# Reading a minibinder interface, substitution by substitution

The starting design is an 83-residue helical minibinder modelled against a glyoxalase/fosfomycin resistance/dioxygenase domain-containing protein from Actinomycetes.

Target sequence: MSITTTTHLNFRGDARQALEFYQSVFGGAVSIATYGDVGMPKDAPGTDRVVFGQLESEDGFRVMAYDILGASAGPTPGGSTRRENGVTLTDQPFFVSVRSTALEEAQTYWDKLSAGASVIEPLAASAWSRGFGMLTDGFGVTWILDVAADDHAG

Starting design: GKKEVEKIADQFLENDPFEASDEEIDSLVREIRTNLSKEEQIEIFQKLFWALYYQSGGIFSDNTKIPVRLIDLIKEAKRELEQ

Here is the predicted structure of the unmutated complex.
Amino acid sequence: MSITTTTHLNFRGDARQALEFYQSVFGGAVSIATYGDVGMPKDAPGTDRVVFGQLESEDGFRVMAYDILGASAGPTPGGSTRRENGVTLTDQPFFVSVRSTALEEAQTYWDKLSAGASVIEPLAASAWSRGFGMLTDGFGVTWILDVAADDHAG
Amino acid sequence: GKKEVEKIADQFLENDPFEASDEEIDSLVREIRTNLSKEEQIEIFQKLFWALYYQSGGIFSDNTKIPVRLIDLIKEAKRELEQ
Repeated sequence: MSITTTTHLNFRGDARQALEFYQSVFGGAVSIATYGDVGMPKDAPGTDRVVFGQLESEDGFRVMAYDILGASAGPTPGGSTRRENGVTLTDQPFFVSVRSTALEEAQTYWDKLSAGASVIEPLAASAWSRGFGMLTDGFGVTWILDVAADDHAG
Repeated sequence: GKKEVEKIADQFLENDPFEASDEEIDSLVREIRTNLSKEEQIEIFQKLFWALYYQSGGIFSDNTKIPVRLIDLIKEAKRELEQ
């Protein structure tokens, strides 16, 4: 009896490639319909672009994505995000955060997600965190991967 | 016929379709698949998809079970037409 949230990633032609990439990172099932699948004429501009896209894993990872109808093709801008003296500075209104229970698990996702990415903070344990890393991927999405605190260590 | 199946689909859309039970969804799909040609199935599944899309405000957000099933059914019917 609680609310849930779902991230919607809005692309300008890259939604299929992005969802397939995230599937390669997080696993799960990808469901995609193009504008053509749901009735757009096959010769219309954008008919092969994504009107509905979803990735959902058994582990609870879920994102949705689509290609904005009528948008000029091109990559989604990733903006400017950096870390200085342990503080994050950004022009972006959001990040996507993925929390793992162990650094080994986070490292598995990180190794795949970092392909083609701009690394902002390499994934590592520190005095303050069992694991933290930050990157902007090749599709312009900025991710945080971290490891949950161990409440029993308290 | 097609007209009768379209009535059933319209009634489905009017009765809180995102809260439909698996049994209600299965019944609708069975009526469409049993009574319509593959070309007609594609048309009505596409109509259902767009109707739900509009009811969701032009983007699906949360309960995607029905949209995902419709996508799969459209693709299946298209594949069967090509065989």

The binder's third helix lies against target D37, V38, V51 and F52. The following loop reaches across the target's strands to H8, F52, Q54, R62 and M64, and the fourth helix covers target S31, I32, A33 and F52. All structures and outcomes here come from computational prediction, not measurement. Substitutions are always in the binder.

## Round 1: Q46Y and S61F

What happens with aromatic rings at position 46 in helix 3 and position 61 in the loop?

Prediction: The variant is a poorer predicted binder than the start. Q46 normally hydrogen-bonds to the target's D37 backbone and rests against V38, while S61 only grazes the target. The variant cannot be placed reliably; either ring might be too bulky.

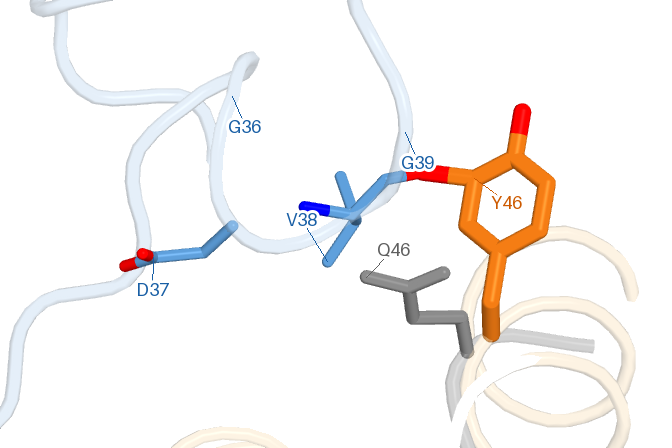
Q46Y near target G36, D37, V38 and G39, with the old side chain gray, the new one orange and target residues blue. Here and below, any dashes link polar atoms that lie close in one sampled model; the discussion ignores those that don't recur across predictions.

## Round 2: T64L

How does leucine fare in place of the loop's T64?

Prediction: It makes a poorer predicted binder. Threonine sits against target F52 and M64 and hydrogen-bonds to Q54. Leucine is larger and has no hydroxyl, which may explain why no dependable pose emerges.

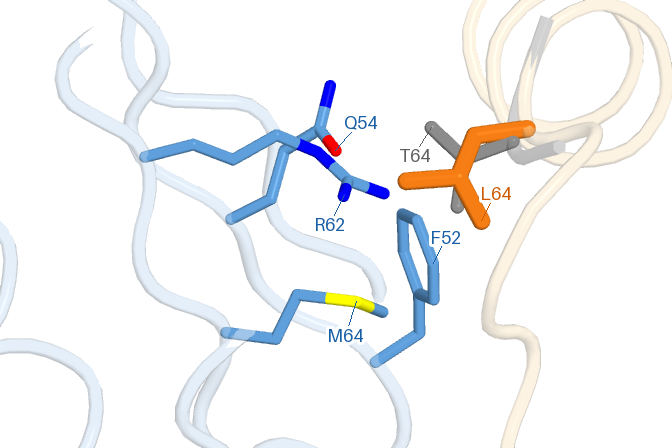
T64L with target F52, Q54, R62 and M64.

## Round 3: Q46K

What does a lysine do near the target's acidic D37?

Prediction: This is a poorer predicted binder, with uncertain placement. Q46 bonds to the backbone of target D37, so the nearby charge may matter less than the fit of glutamine's amide.

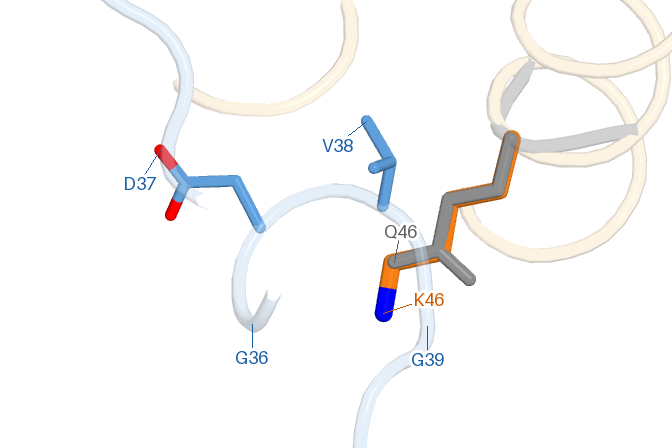
Q46K beside target G36, D37, V38 and G39.

## Round 4: F60Q, T64E and K78R

What if the loop becomes more polar and helix 4 takes an arginine?

Prediction: Together they give a poorer predicted binder. In the start, F60 and T64 both touch target F52, while K78 only brushes G36 and D37. The new contacts are unresolved, but the polar loop replacements may suit that aromatic surface less well.

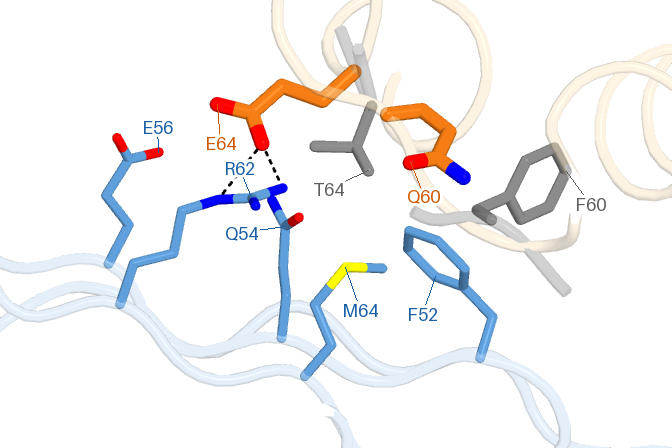
T64E and F60Q with target F52, Q54, E56, R62 and M64.

## Round 5: Y54E, D62G and V68I

What follows from glutamate in helix 3, glycine in the loop and isoleucine in helix 4?

Prediction: A better predicted binder results, and it becomes the current lead. G62 gives up aspartate's hydrogen bond to target T4 but keeps the backbone bond to target R62. I68 covers target S31 and F52 as valine does, and binder position 54 has no lasting contact either way. Elsewhere, K78 gains a bond to the target's D37 backbone. Loop freedom or fuller packing could contribute, but the effects cannot be separated.

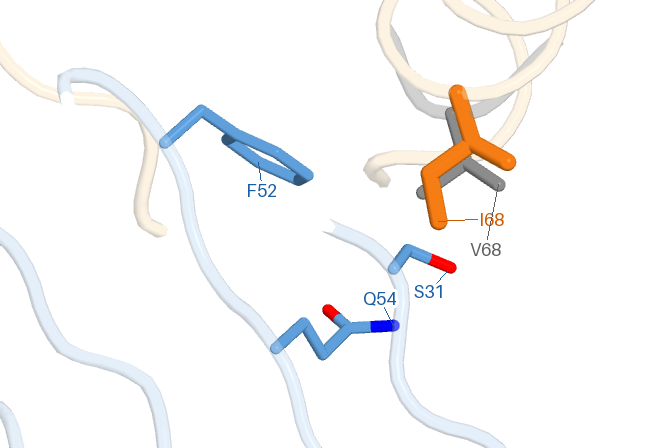
V68I with target S31, F52 and Q54.

## Round 6: F49Y, Y53L and I74K

How does the current lead respond to replacing two helix 3 aromatics and adding a lysine to helix 4?

Prediction: It becomes a far poorer predicted binder, with no trustworthy pose. In the lead, F49 meets target V38 and V51, Y53 meets V51, and I74 skims D37 and V38. A hydroxyl or charge near these valines, or the lost ring, could disturb the packing.

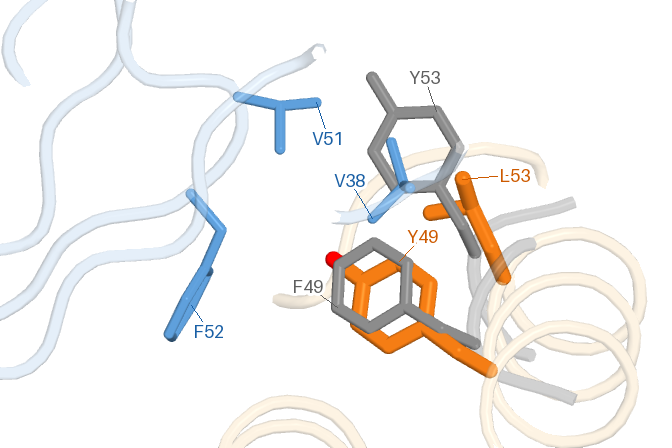
F49Y and Y53L with target V38, V51 and F52.

## Round 7: W50F, Y53F and I71L

What about three substitutions that each stay within a chemical family?

Prediction: The outcome is a far poorer predicted binder. W50 leans on target V38 and hydrogen-bonds to its backbone, a bond phenylalanine's ring cannot supply. Y53 touches target V51, and I71 fits against A33 and F52. With the variant's placement unsettled, any of the three could be responsible.

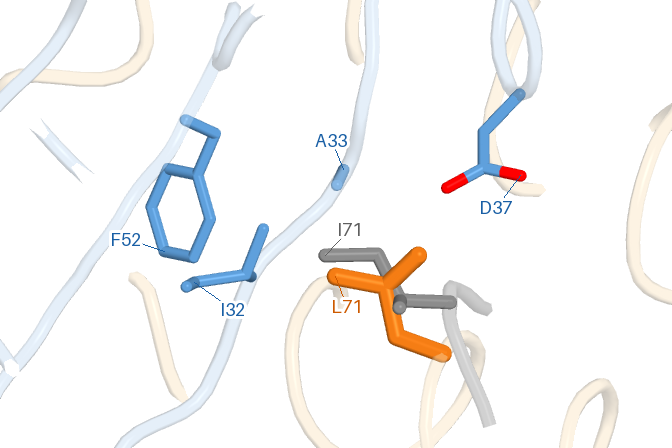
I71L with target I32, A33, D37 and F52.

## Round 8: F60W

What does a larger ring do at loop position 60?

Prediction: Tryptophan yields a poorer predicted binder. It keeps phenylalanine's contact with target F52, adds packing against M64 and makes a backbone hydrogen bond to H8. These added contacts do not explain the decline.

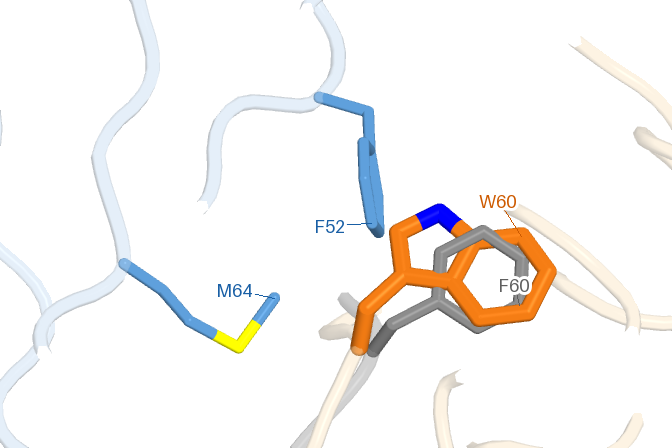
F60W with target F52 and M64.

## Round 9: T64D

How does aspartate, close to threonine in size, serve at position 64?

Prediction: The design is a far poorer predicted binder and cannot be positioned with confidence. T64 combines a bond to target Q54 with nonpolar contact to F52 and M64. Burying a charge there is probably costly, and leucine's earlier result suggests that hydrophobicity alone is also insufficient.

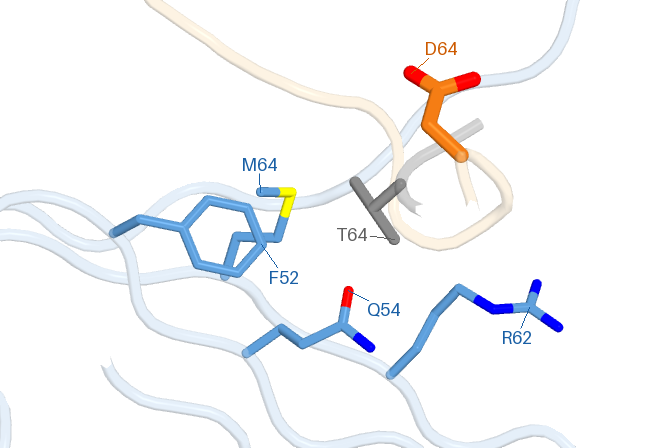
T64D with target F52, Q54, R62 and M64.

## Round 10: P67V

What happens when valine replaces the proline in helix 4?

Prediction: This gives a better predicted binder and the new current lead. P67 has no persistent contact in the previous lead, whereas V67 reaches target F52, although T64 loses touch with target M64. The gain may come from covering the ring, or from restoring a backbone NH to the helix.

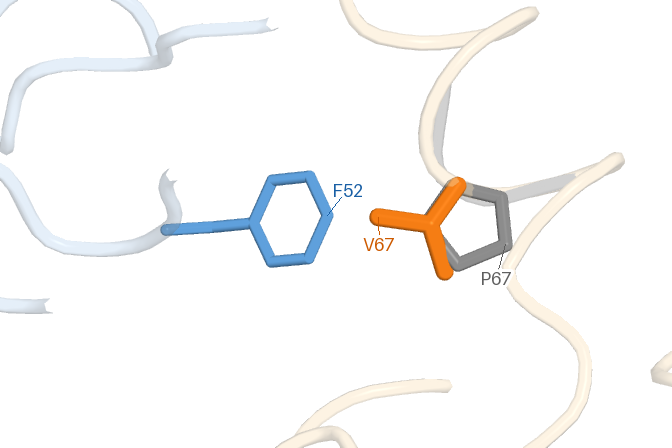
P67V with target F52.

## Round 11: W50I and F60I

How do isoleucines compare with the rings at position 50 in helix 3 and 60 in the loop?

Prediction: They make a far poorer predicted binder. I60 still meets target F52, but I50 hardly reaches V38 and loses the bond to its backbone. K78 also lets go of the target's D37 backbone. The contacts point toward position 50, though it is not tested alone.

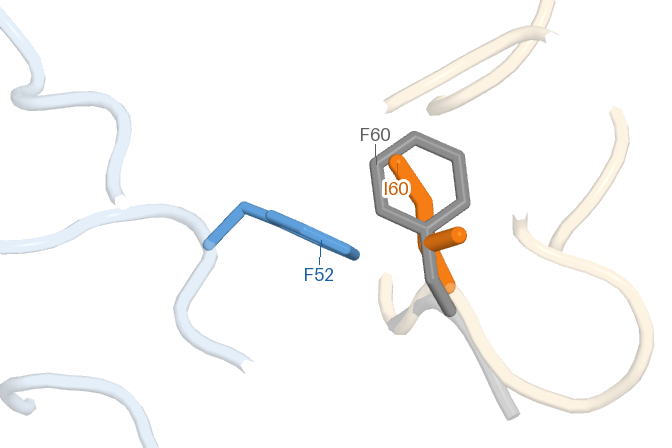
F60I with target F52.

## Round 12: G62D, V67P and L73N

What if positions 62 and 67 revert while helix 4 takes an asparagine?

Prediction: A far poorer predicted binder emerges. D62 lacks glycine's backbone bond to target R62, and P67 lacks valine's contact with target F52. Position 73 has no stable target contact in either form, so any effect there may act through the binder's fold.

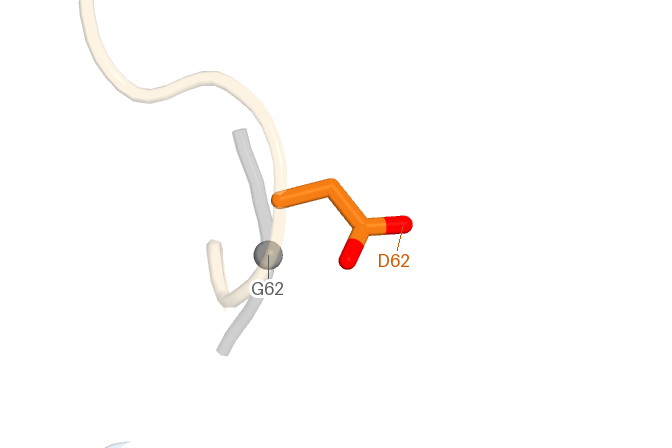
G62D, with no target residue close enough to draw.

## Round 13: Q11E

Does a negative charge in helix 1 matter?

Prediction: The variant is a comparable predicted binder, and the current lead stays. Neither glutamine nor glutamate engages the target consistently here, which fits the lack of change.

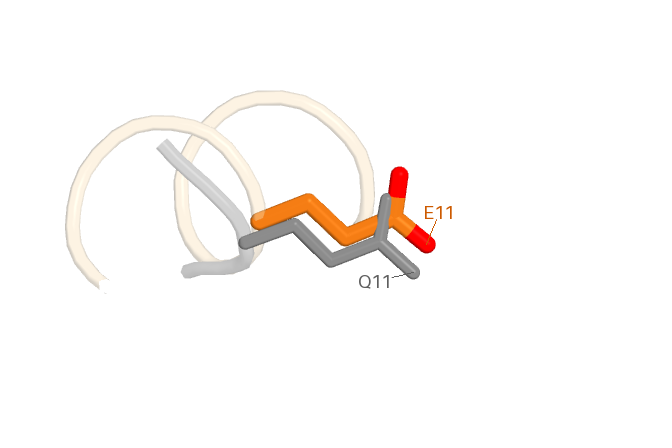
Q11E, with no target residue within drawing range.

## Round 14: K47Y and L70I

What comes of tyrosine in helix 3 and isoleucine in helix 4?

Prediction: The pair produces a better predicted binder, which takes over as the current lead. Neither position holds a target contact before or after, but K75 now settles against target D37. An indirect adjustment of helix packing is plausible, with neither substitution individually credited.

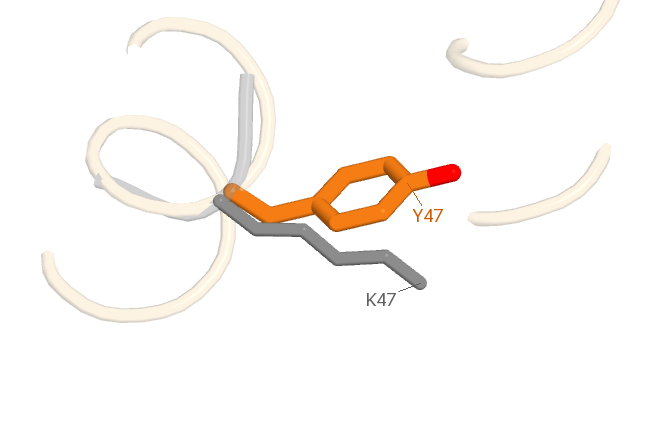
K47Y, with no target residue near enough to show.

## Round 15: W50N, F60M and T64Q

How does the interface take asparagine in helix 3, with methionine and glutamine in the loop?

Prediction: This combination is a far poorer predicted binder. N50 keeps the bond to the target's V38 backbone but loses the packing, while M60 still touches F52. Q64 stays against target M64 and trades F52 and Q54 for a bond to R62. Binder S61 and G62 lose their backbone bonds to that arginine, and K75 loses its packing against target D37. Renewed contact between Y53 and target V51 apparently cannot compensate.

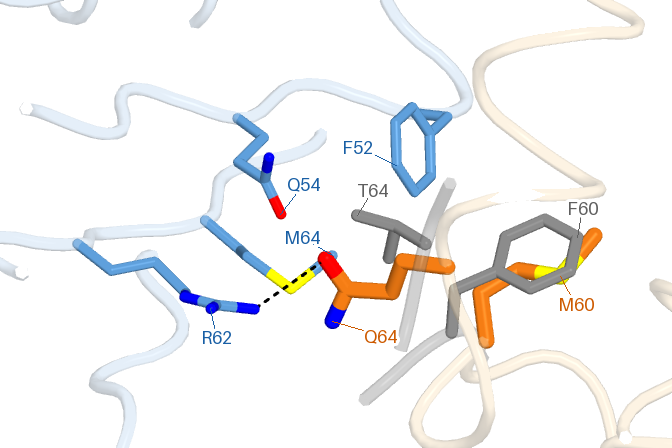
T64Q and F60M with target F52, Q54, R62 and M64.

## Round 16: F49R

What does arginine do at position 49 in helix 3?

Prediction: It leaves a far poorer predicted binder, without a credible pose. F49 lies against target V38 and V51, whose nonpolar side chains probably offer a charged group little in return for shedding water.

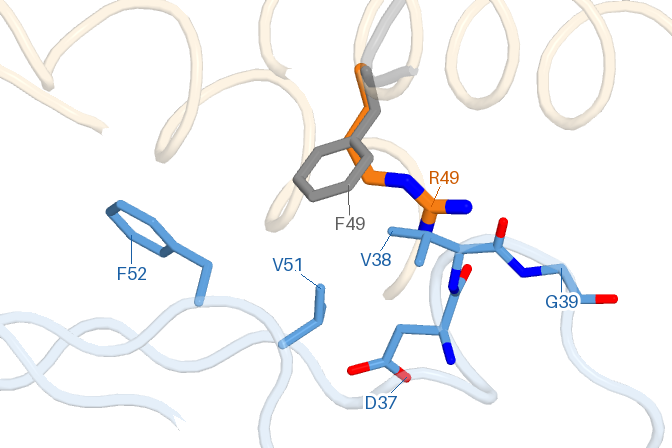
F49R laid onto the earlier design's pose, with target D37, V38, G39, V51 and F52.

## What this target wants

The best design is the round 14 lead, carrying K47Y, Y54E, D62G, P67V, V68I and L70I. It is a far better predicted binder than the start, with a confidently modelled interface.

Final design: GKKEVEKIADQFLENDPFEASDEEIDSLVREIRTNLSKEEQIEIFQYLFWALYEQSGGIFSGNTKIVIRIIDLIKEAKRELEQ

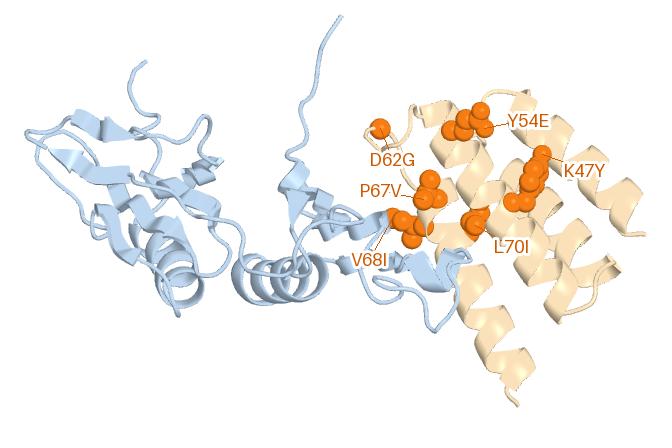
The final complex, with the target pale blue, the binder pale orange and side chains that differ from the start as orange spheres.

The predictions favor nonpolar cover around target F52, supplied by binder F60, V67, I68 and I71. They also favor threonine at 64, which joins that packing while bonding to target Q54. Beside it, the backbones of binder S61 and G62 hold target R62.

Around target V38, the favored set is an amide at 46, phenylalanine at 49 and tryptophan at 50, combining packing with hydrogen bonds to the target backbone. Binder lysines add further bonds to that backbone, K75 at I32 and K78 at G36 and D37.

The predictions disfavor lysine at 46, arginine at 49, tryptophan at 60, and leucine or aspartate at 64. Replacing W50 also looks risky, although that evidence comes only from combined substitutions.